At the centre of this site sits a serine, near the end of a helix, where a binder can both pack against it and hydrogen-bond to it. It belongs to our target, nitrogen regulatory protein P-II from the Terrabacteria group.

Here is the target: MKEVMCIIRLNKVNKTKEALAEAGFPSITCRKVLGRGKKSIDKAYAEAYVEAGEIPPSSYGENLSERGRLIPKRFITLVVKDDEVKTVVDAVISVNSTGTPGDGKIFILPVDEVYRVRDGQSGESAI

And here is the starting binder, a nanobody: QVQLVESGGGLVQAGDSLRLSCAASGRTRSTFALGWFRQALGKEREFVAVINKFTDDTYYTDSVKGRFTISRDNAKNTVYLQMNSLKPEDTAVYYCARGGVFIPGRVTRPEEYDYWGQGTQVTVSS

Folding the sequences together gives this model.
């Protein structure tokens, strides 16, 4: 089993979820992270939160400089079988690639064991 | 199993238009690039156009830019190639194909596609 960890743009999250669901992977974990970008930080920061339907943190503008441009991104993770990794990677790339900086990254990590909390199922059946 | 069926080919004169259709039946689990290729007599299969299944971004080989338009109808699971201002050099068997990845601005090769139609003949007379 492998964990597929993706850092992607906020405006691509919904289509990424749709692509993964159609490919047979409807269960994903999504969380907020900050990533470096080249846009004006105040505008890009606000746009990223508005597009995601969230309220920007009140202090975000005070902690950011033009040199330290940190822009909200989404961290999406899912656990899949070894032979499913390519399908997931291809889906994420196809939706998120624009050919420009900030398209994101995909990390593949080994997973030793998975347990489903609801019923205690383990292994690939718990995914 | 996935079946891709092209239709809409035929004999036309230079300057005419044709619309090719490619209907898919069955489930295509890992196909994010929907493409058209063509093969003229005695030549290798060459890339024509591709559309991204989810973003609708497109890319065309240089010789058809501005004349051909790729599109899709998700409800019908069908991909189209509108071919305008046809030239004799467009004469070929046209194949639709579906493959795993789309990358903007990149010509995809036949080896990147998992499913292929049987082809439809397009003949353009001068």
């Amino acid at each position: 089993m492998k964990e597929v960890m993706c850092i992607i743009r906020l405006n691509k999250v919904n289509k990424t979820k749709e692509a993964l669901a159609e490919a047979g992977f409807p269960s994903i974990t999504c969380r907020k992270v900050l990533g470096r970008g080249k846009k004006s930080i105040d505008k890009a920061y606000a746009e990223a939160y508005v597009e995601a339907g969230e309220i920007p943190p009140s202090s975000y503008g005070e902690n950011l400089s033009e040199r330290g441009r940190l822009i909200p991104k989404r961290f999406i993770t899912l656990v899949v079988k070894d032979d499913e990794v390519k399908t997931v990677v291809d889906a994420v790339i196809s939706v998120n690639s624009t050919g420009t900086p900030g398209d994101g990254k995909i990390f593949i990590l080994p997973v030793d064991e998975v347990y489903r909390v609801r019923d205690g199922q383990s292994g690939e059946s718990a995914i | 199993q996935v079946q891709l069926v092209e239709s809409g080919g035929g004999l036309v004169q230079a300057g005419d238009s044709l619309r090719l259709s490619c209907a898919a039946s069955g489930r295509t689990r890992s196909t994010f690039a929907l493409g058209w290729f063509r093969q003229a007599l005695g030549k290798e299969r060459e890339f024509v156009a591709v559309i991204n299944k989810f973003t609708d971004d497109t890319y065309y080989t240089d010789s058809v830019k501005g004349r051909f338009t790729i599109s899709r109808d998700n409800a019908k699971n069908t991909v189209y190639l509108q071919m305008n201002s046809l030239k004799p050099e467009d004469t070929a068997v046209y194949y639709c194909a579906r493959g795993g990845v789309f990358i903007p601005g990149r010509v995809t090769r036949p080896e990147e596609y998992d499913y292929w139609g049987q082809g439809t003949q397009v003949t353009v007379s001068s």

Numbering runs sequentially along each chain, without an antibody scheme. Every structure here is modelled, and every effect on binding is a computed judgment of the interface rather than a measurement.

That serine is the target's S94, and the binder's loops converge around it. From CDR1, F32 lies against D90, A91 and S94. From CDR2, N52 hydrogen-bonds to the S94 backbone, K53 forms a salt bridge with E22, and F54 covers A19, E22 and V95. CDR3 follows the helix from D90 out to the loop at S97 and T98.

## Variant 1: position 104

The binder with P to V at position 104 is predicted to outbind the running best, here the starting design. In CDR3, proline rests on the target's S97 and T98. Valine keeps both, reaches G99, and makes a backbone hydrogen bond to S97. Proline has no backbone NH to donate, so freeing that group plausibly explains the gain. Elsewhere, binder F54 picks up A91 and S94, while K53 loses its salt bridge. We carry V104 forward.

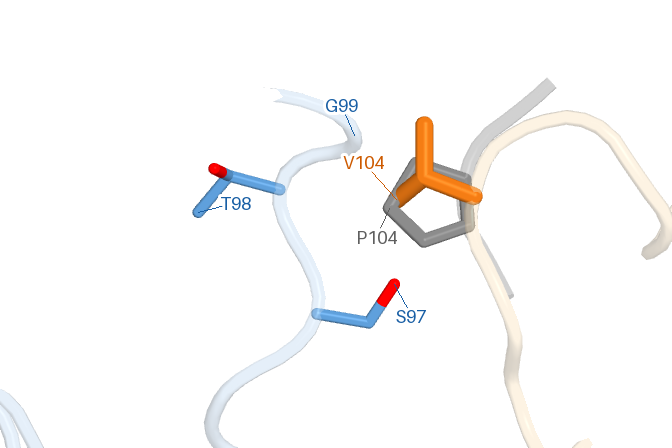
P to V at position 104, with the old side chain gray, the new one orange, and target residues S97, T98 and G99 blue. Here and below, any dashes link polar atoms that lie close in one sampled model; some don't hold up in repeat predictions, and the text doesn't count them.

## Variant 2: position 100

Carrying G to N at position 100, the binder is about unchanged in predicted binding. This CDR3 glycine only grazes the target's D90, and asparagine merely brushes D90 and S94. Binder K53 regains its salt bridge as F54 gives up A91 and S94. We keep glycine.

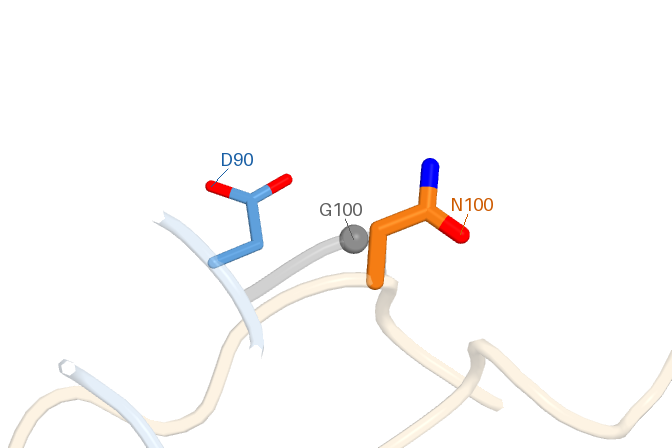
G to N at position 100, beside target D90.

## Variant 3: position 30

S to Y at position 30 appears beneficial to modelled binding. In the running best, this CDR1 serine hardly reaches the target's T87. Tyrosine packs against it, probably because the larger ring spans the gap. Next door, binder R29 gains a hydrogen bond to the backbone of target E22. Y30 joins the running best.

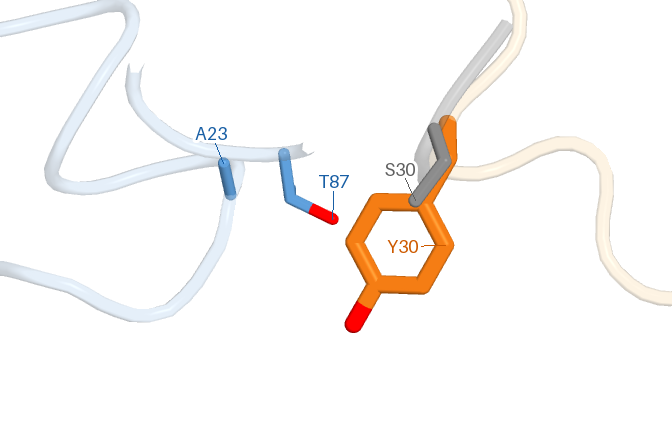
S to Y at position 30, with target A23 and T87.

## Variant 4: position 53

The binder with K to R at position 53 is predicted to underperform the running best. In CDR2, arginine turns a faint contact with the target's E22 into a salt bridge. But binder R29 loses its bond to the E22 backbone, F32 leaves D90, and F54 leaves A91. Those losses may outweigh the new ion pair in this setting, and lysine stays.

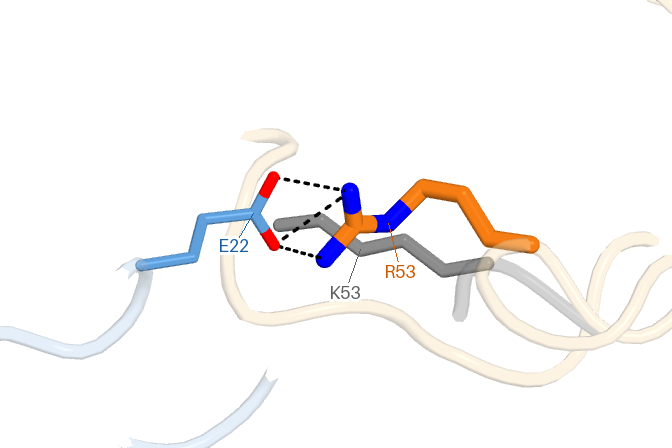
K to R at position 53, beside target E22.

## Variant 5: positions 32, 101 and 102

Carrying F to S at position 32, V to Y at position 101 and F to L at position 102, the binder is severely impaired in predicted binding. The original residues grip the target helix: F32 on D90, A91 and S94, V101 on D90 and I93, and F102 on S94. The variant cannot be placed reliably, so we have no new contacts to read and cannot blame one mutation.

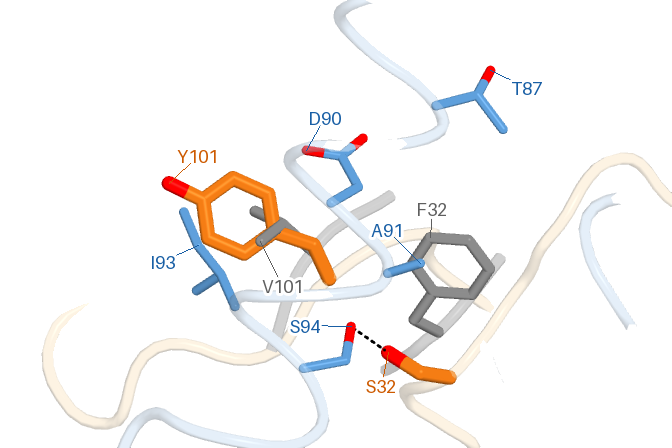
V to Y at position 101 and F to S at position 32, with target D90, A91, I93 and S94.

## Variant 6: positions 30, 100 and 101

Together, Y to S at position 30, G to K at position 100 and V to N at position 101 appear highly detrimental to computed binding. Serine lets go of the target's T87, lysine only skims D90 and S94, and asparagine keeps D90 but loses I93. Binder F54 shifts toward K15, E18 and E22. Lost nonpolar packing is a reasonable, though unseparated, explanation.

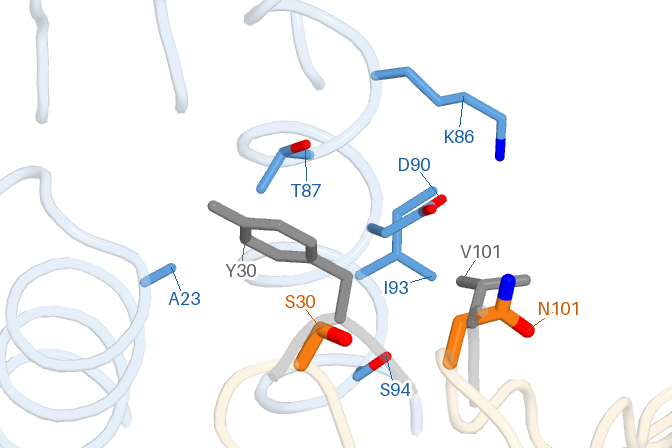
V to N at position 101 and Y to S at position 30, with target T87, D90 and I93.

## Variant 7: positions 32, 55 and 104

The binder with F to W at position 32, T to S at position 55 and V to L at position 104 is predicted to fall far behind the running best. Tryptophan adds the target's A19 to its contacts. However, serine, lacking threonine's methyl, loses V95, and leucine sits loosely by S97 and T98 without the backbone bond. Shape may matter more than bulk here, although no mutation is isolated.

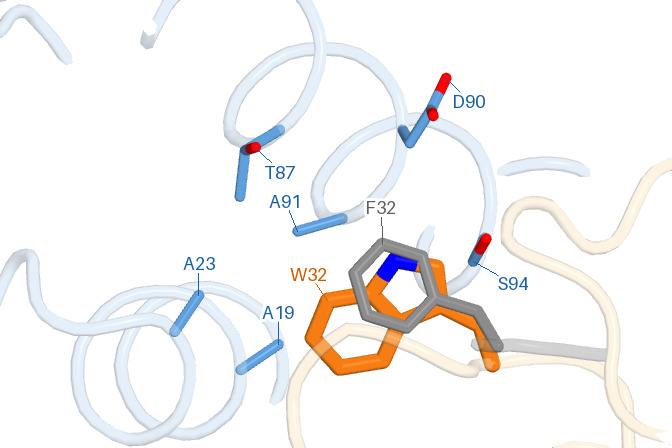
F to W at position 32, with target A19, D90, A91 and S94.

## Variant 8: position 32

Carrying F to Y at position 32, the binder is essentially unchanged in predicted binding. Either ring covers the target's D90, A91 and S94, so the hydroxyl seems tolerated without adding much. Binder F54 slips off A91. Phenylalanine remains in the running best.

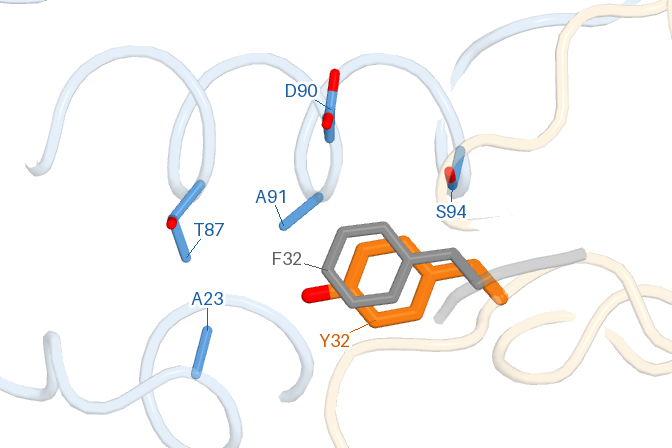
F to Y at position 32, with target D90, A91 and S94.

## Variant 9: position 104

V to P at position 104 appears strongly detrimental to modelled binding. Proline still touches the target's S97 and T98, but the G99 contact and the backbone hydrogen bond disappear. Binder R29 also releases E22, and F54 releases A91. This reversal supports our inference that the target loop favors a free backbone NH.

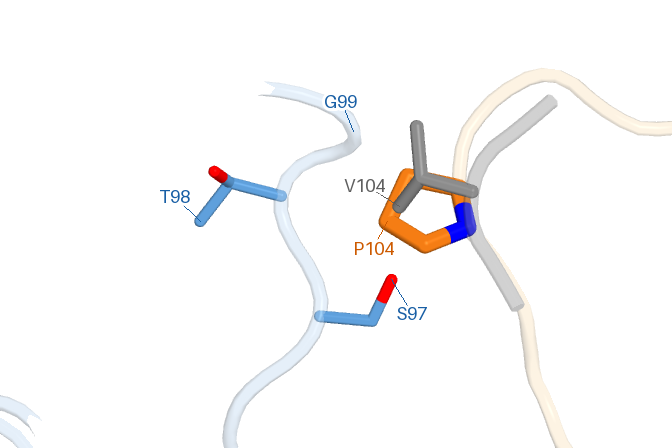
V to P at position 104, with target S97, T98 and G99.

## Variant 10: positions 29, 53 and 55

The binder with R to E at position 29, K to N at position 53 and T to D at position 55 is expected to underperform the running best by a wide margin. Positions 29 and 53 both lose touch with the target's E22, and position 55 trades packing on V95 for a glancing contact with K15. Together these mutations make the binder more negative near the acidic E18 and E22, which probably works against it.

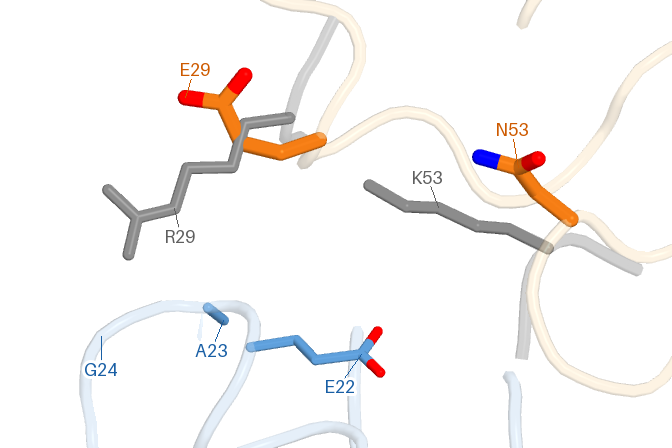
R to E at position 29 and K to N at position 53, with target E22, A23 and G24.

## Variant 11: positions 54, 103 and 104

Carrying F to L at position 54, I to Q at position 103 and V to T at position 104, the binder is impaired in predicted binding. Leucine holds the target's A19, A91 and V95 but loses S94. Glutamine still meets I93, now setting a polar side chain against a hydrophobic one. Threonine adds a hydrogen bond to the S97 backbone but loses G99. Apparently the extra bond cannot offset the combined changes in packing.

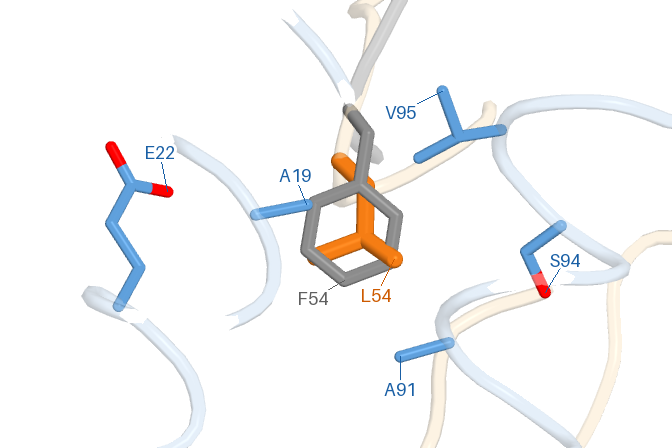
F to L at position 54, with target A19, A91, S94 and V95.

## Variant 12: position 29

R to V at position 29 appears detrimental to computed binding. Arginine hydrogen-bonds to the target's E22 backbone, whereas valine, presumably too short, finds no lasting partner. The effect spreads: binder Y30 comes off T87, and F54 moves from A91 and S94 toward E18. We keep arginine.

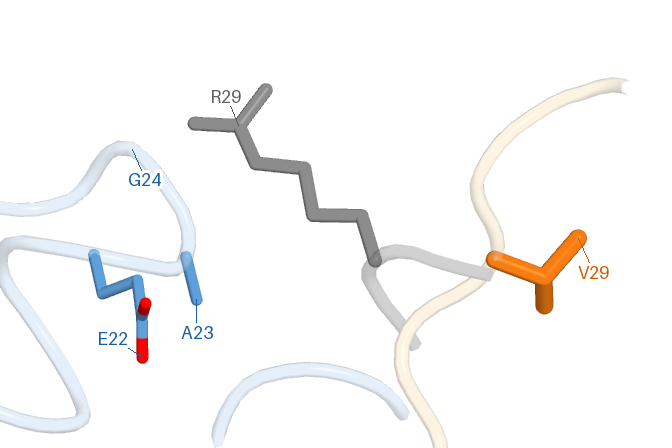
R to V at position 29, with target E22, A23 and G24.

## Variant 13: positions 30, 55 and 102

The binder with Y to W at position 30, T to S at position 55 and F to D at position 102 is predicted to trail the running best badly. Previously, these positions lay against the target's T87, V95 and S94, respectively. Now no dependable binding arrangement emerges. Replacing an aromatic ring with a charge could be costly, but the contacts cannot settle the cause.

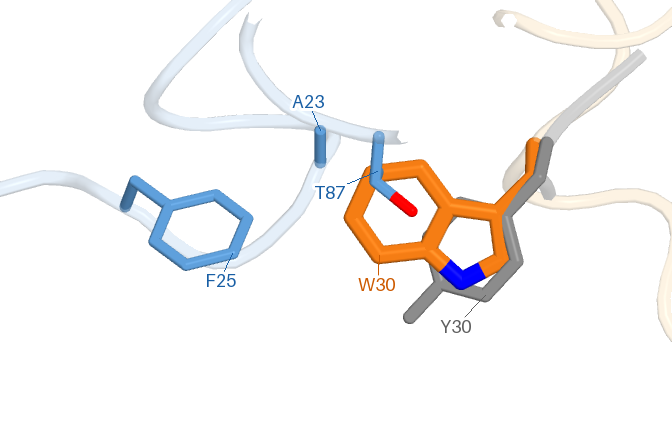
Y to W at position 30, laid onto the earlier design's pose, with target A23, F25 and T87.

## Variant 14: position 32

Carrying F to Q at position 32, the binder is weaker in predicted binding than the running best. Glutamine retains the target's S94 but gives up D90 and A91. A flexible polar chain likely covers this helix face less well than a flat ring.

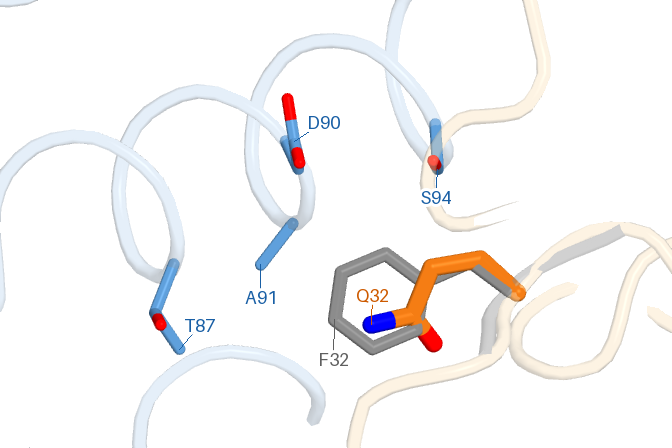
F to Q at position 32, with target D90, A91 and S94.

## Variant 15: positions 32, 53 and 54

Combining F to Y at position 32, K to R at position 53 and F to M at position 54 appears beneficial to modelled binding. Tyrosine holds the target's A91 and S94, though not D90, and arginine forms a salt bridge with E22. Methionine keeps A19 and V95 while exchanging A91 and S94 for K15 and E18. Binder R29 now leans on E22 instead of bonding to its backbone.

Remember that, alone, the tyrosine is computed to be neutral and the arginine harmful. Perhaps flexible methionine accommodates its neighbouring arginine, but it is never tested alone, so the credit belongs to the combination. We keep all three.

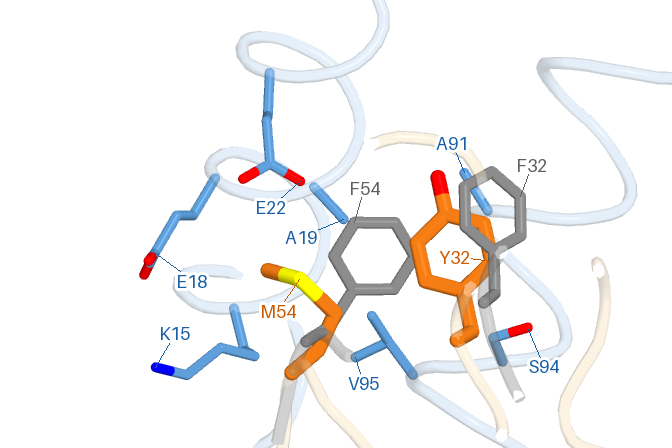
F to M at position 54 and F to Y at position 32, with target K15, E18, A19, A91, S94 and V95.

## What this target wants

Variant 15 is the best design overall, carrying Y30, Y32, R53, M54 and V104. Its interface is confidently modelled, and it is predicted to bind far better than the start.

Here is its sequence: QVQLVESGGGLVQAGDSLRLSCAASGRTRYTYALGWFRQALGKEREFVAVINRMTDDTYYTDSVKGRFTISRDNAKNTVYLQMNSLKPEDTAVYYCARGGVFIVGRVTRPEEYDYWGQGTQVTVSS

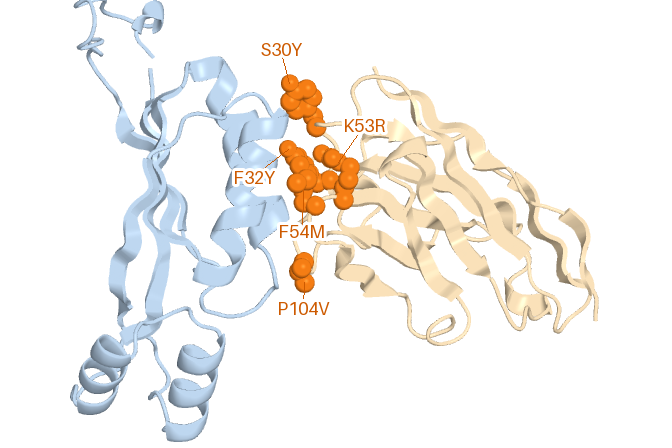
The final complex, with the target pale blue, the binder pale orange, and side chains that differ from the start as orange spheres.

So what do the predictions favor? Along the target helix from T87 to S94, they favor aromatic cover: tyrosine at binder position 30, and phenylalanine or tyrosine at 32. Binder N52 and F102 hydrogen-bond to S94, while V101 and I103 pack against I93 and T55 against V95, though none of these is tested alone. At the target's S97 loop, they favor a compact valine at 104 with a free backbone NH. Near target E22, they favor long, positive side chains, with arginine at 29, and arginine at 53 when accompanied by Y32 and M54.

They argue against proline at 104, glutamine at 32 and valine at 29, and against combinations that add negative charge near E22 or make the hydrophobic CDR3 contacts polar.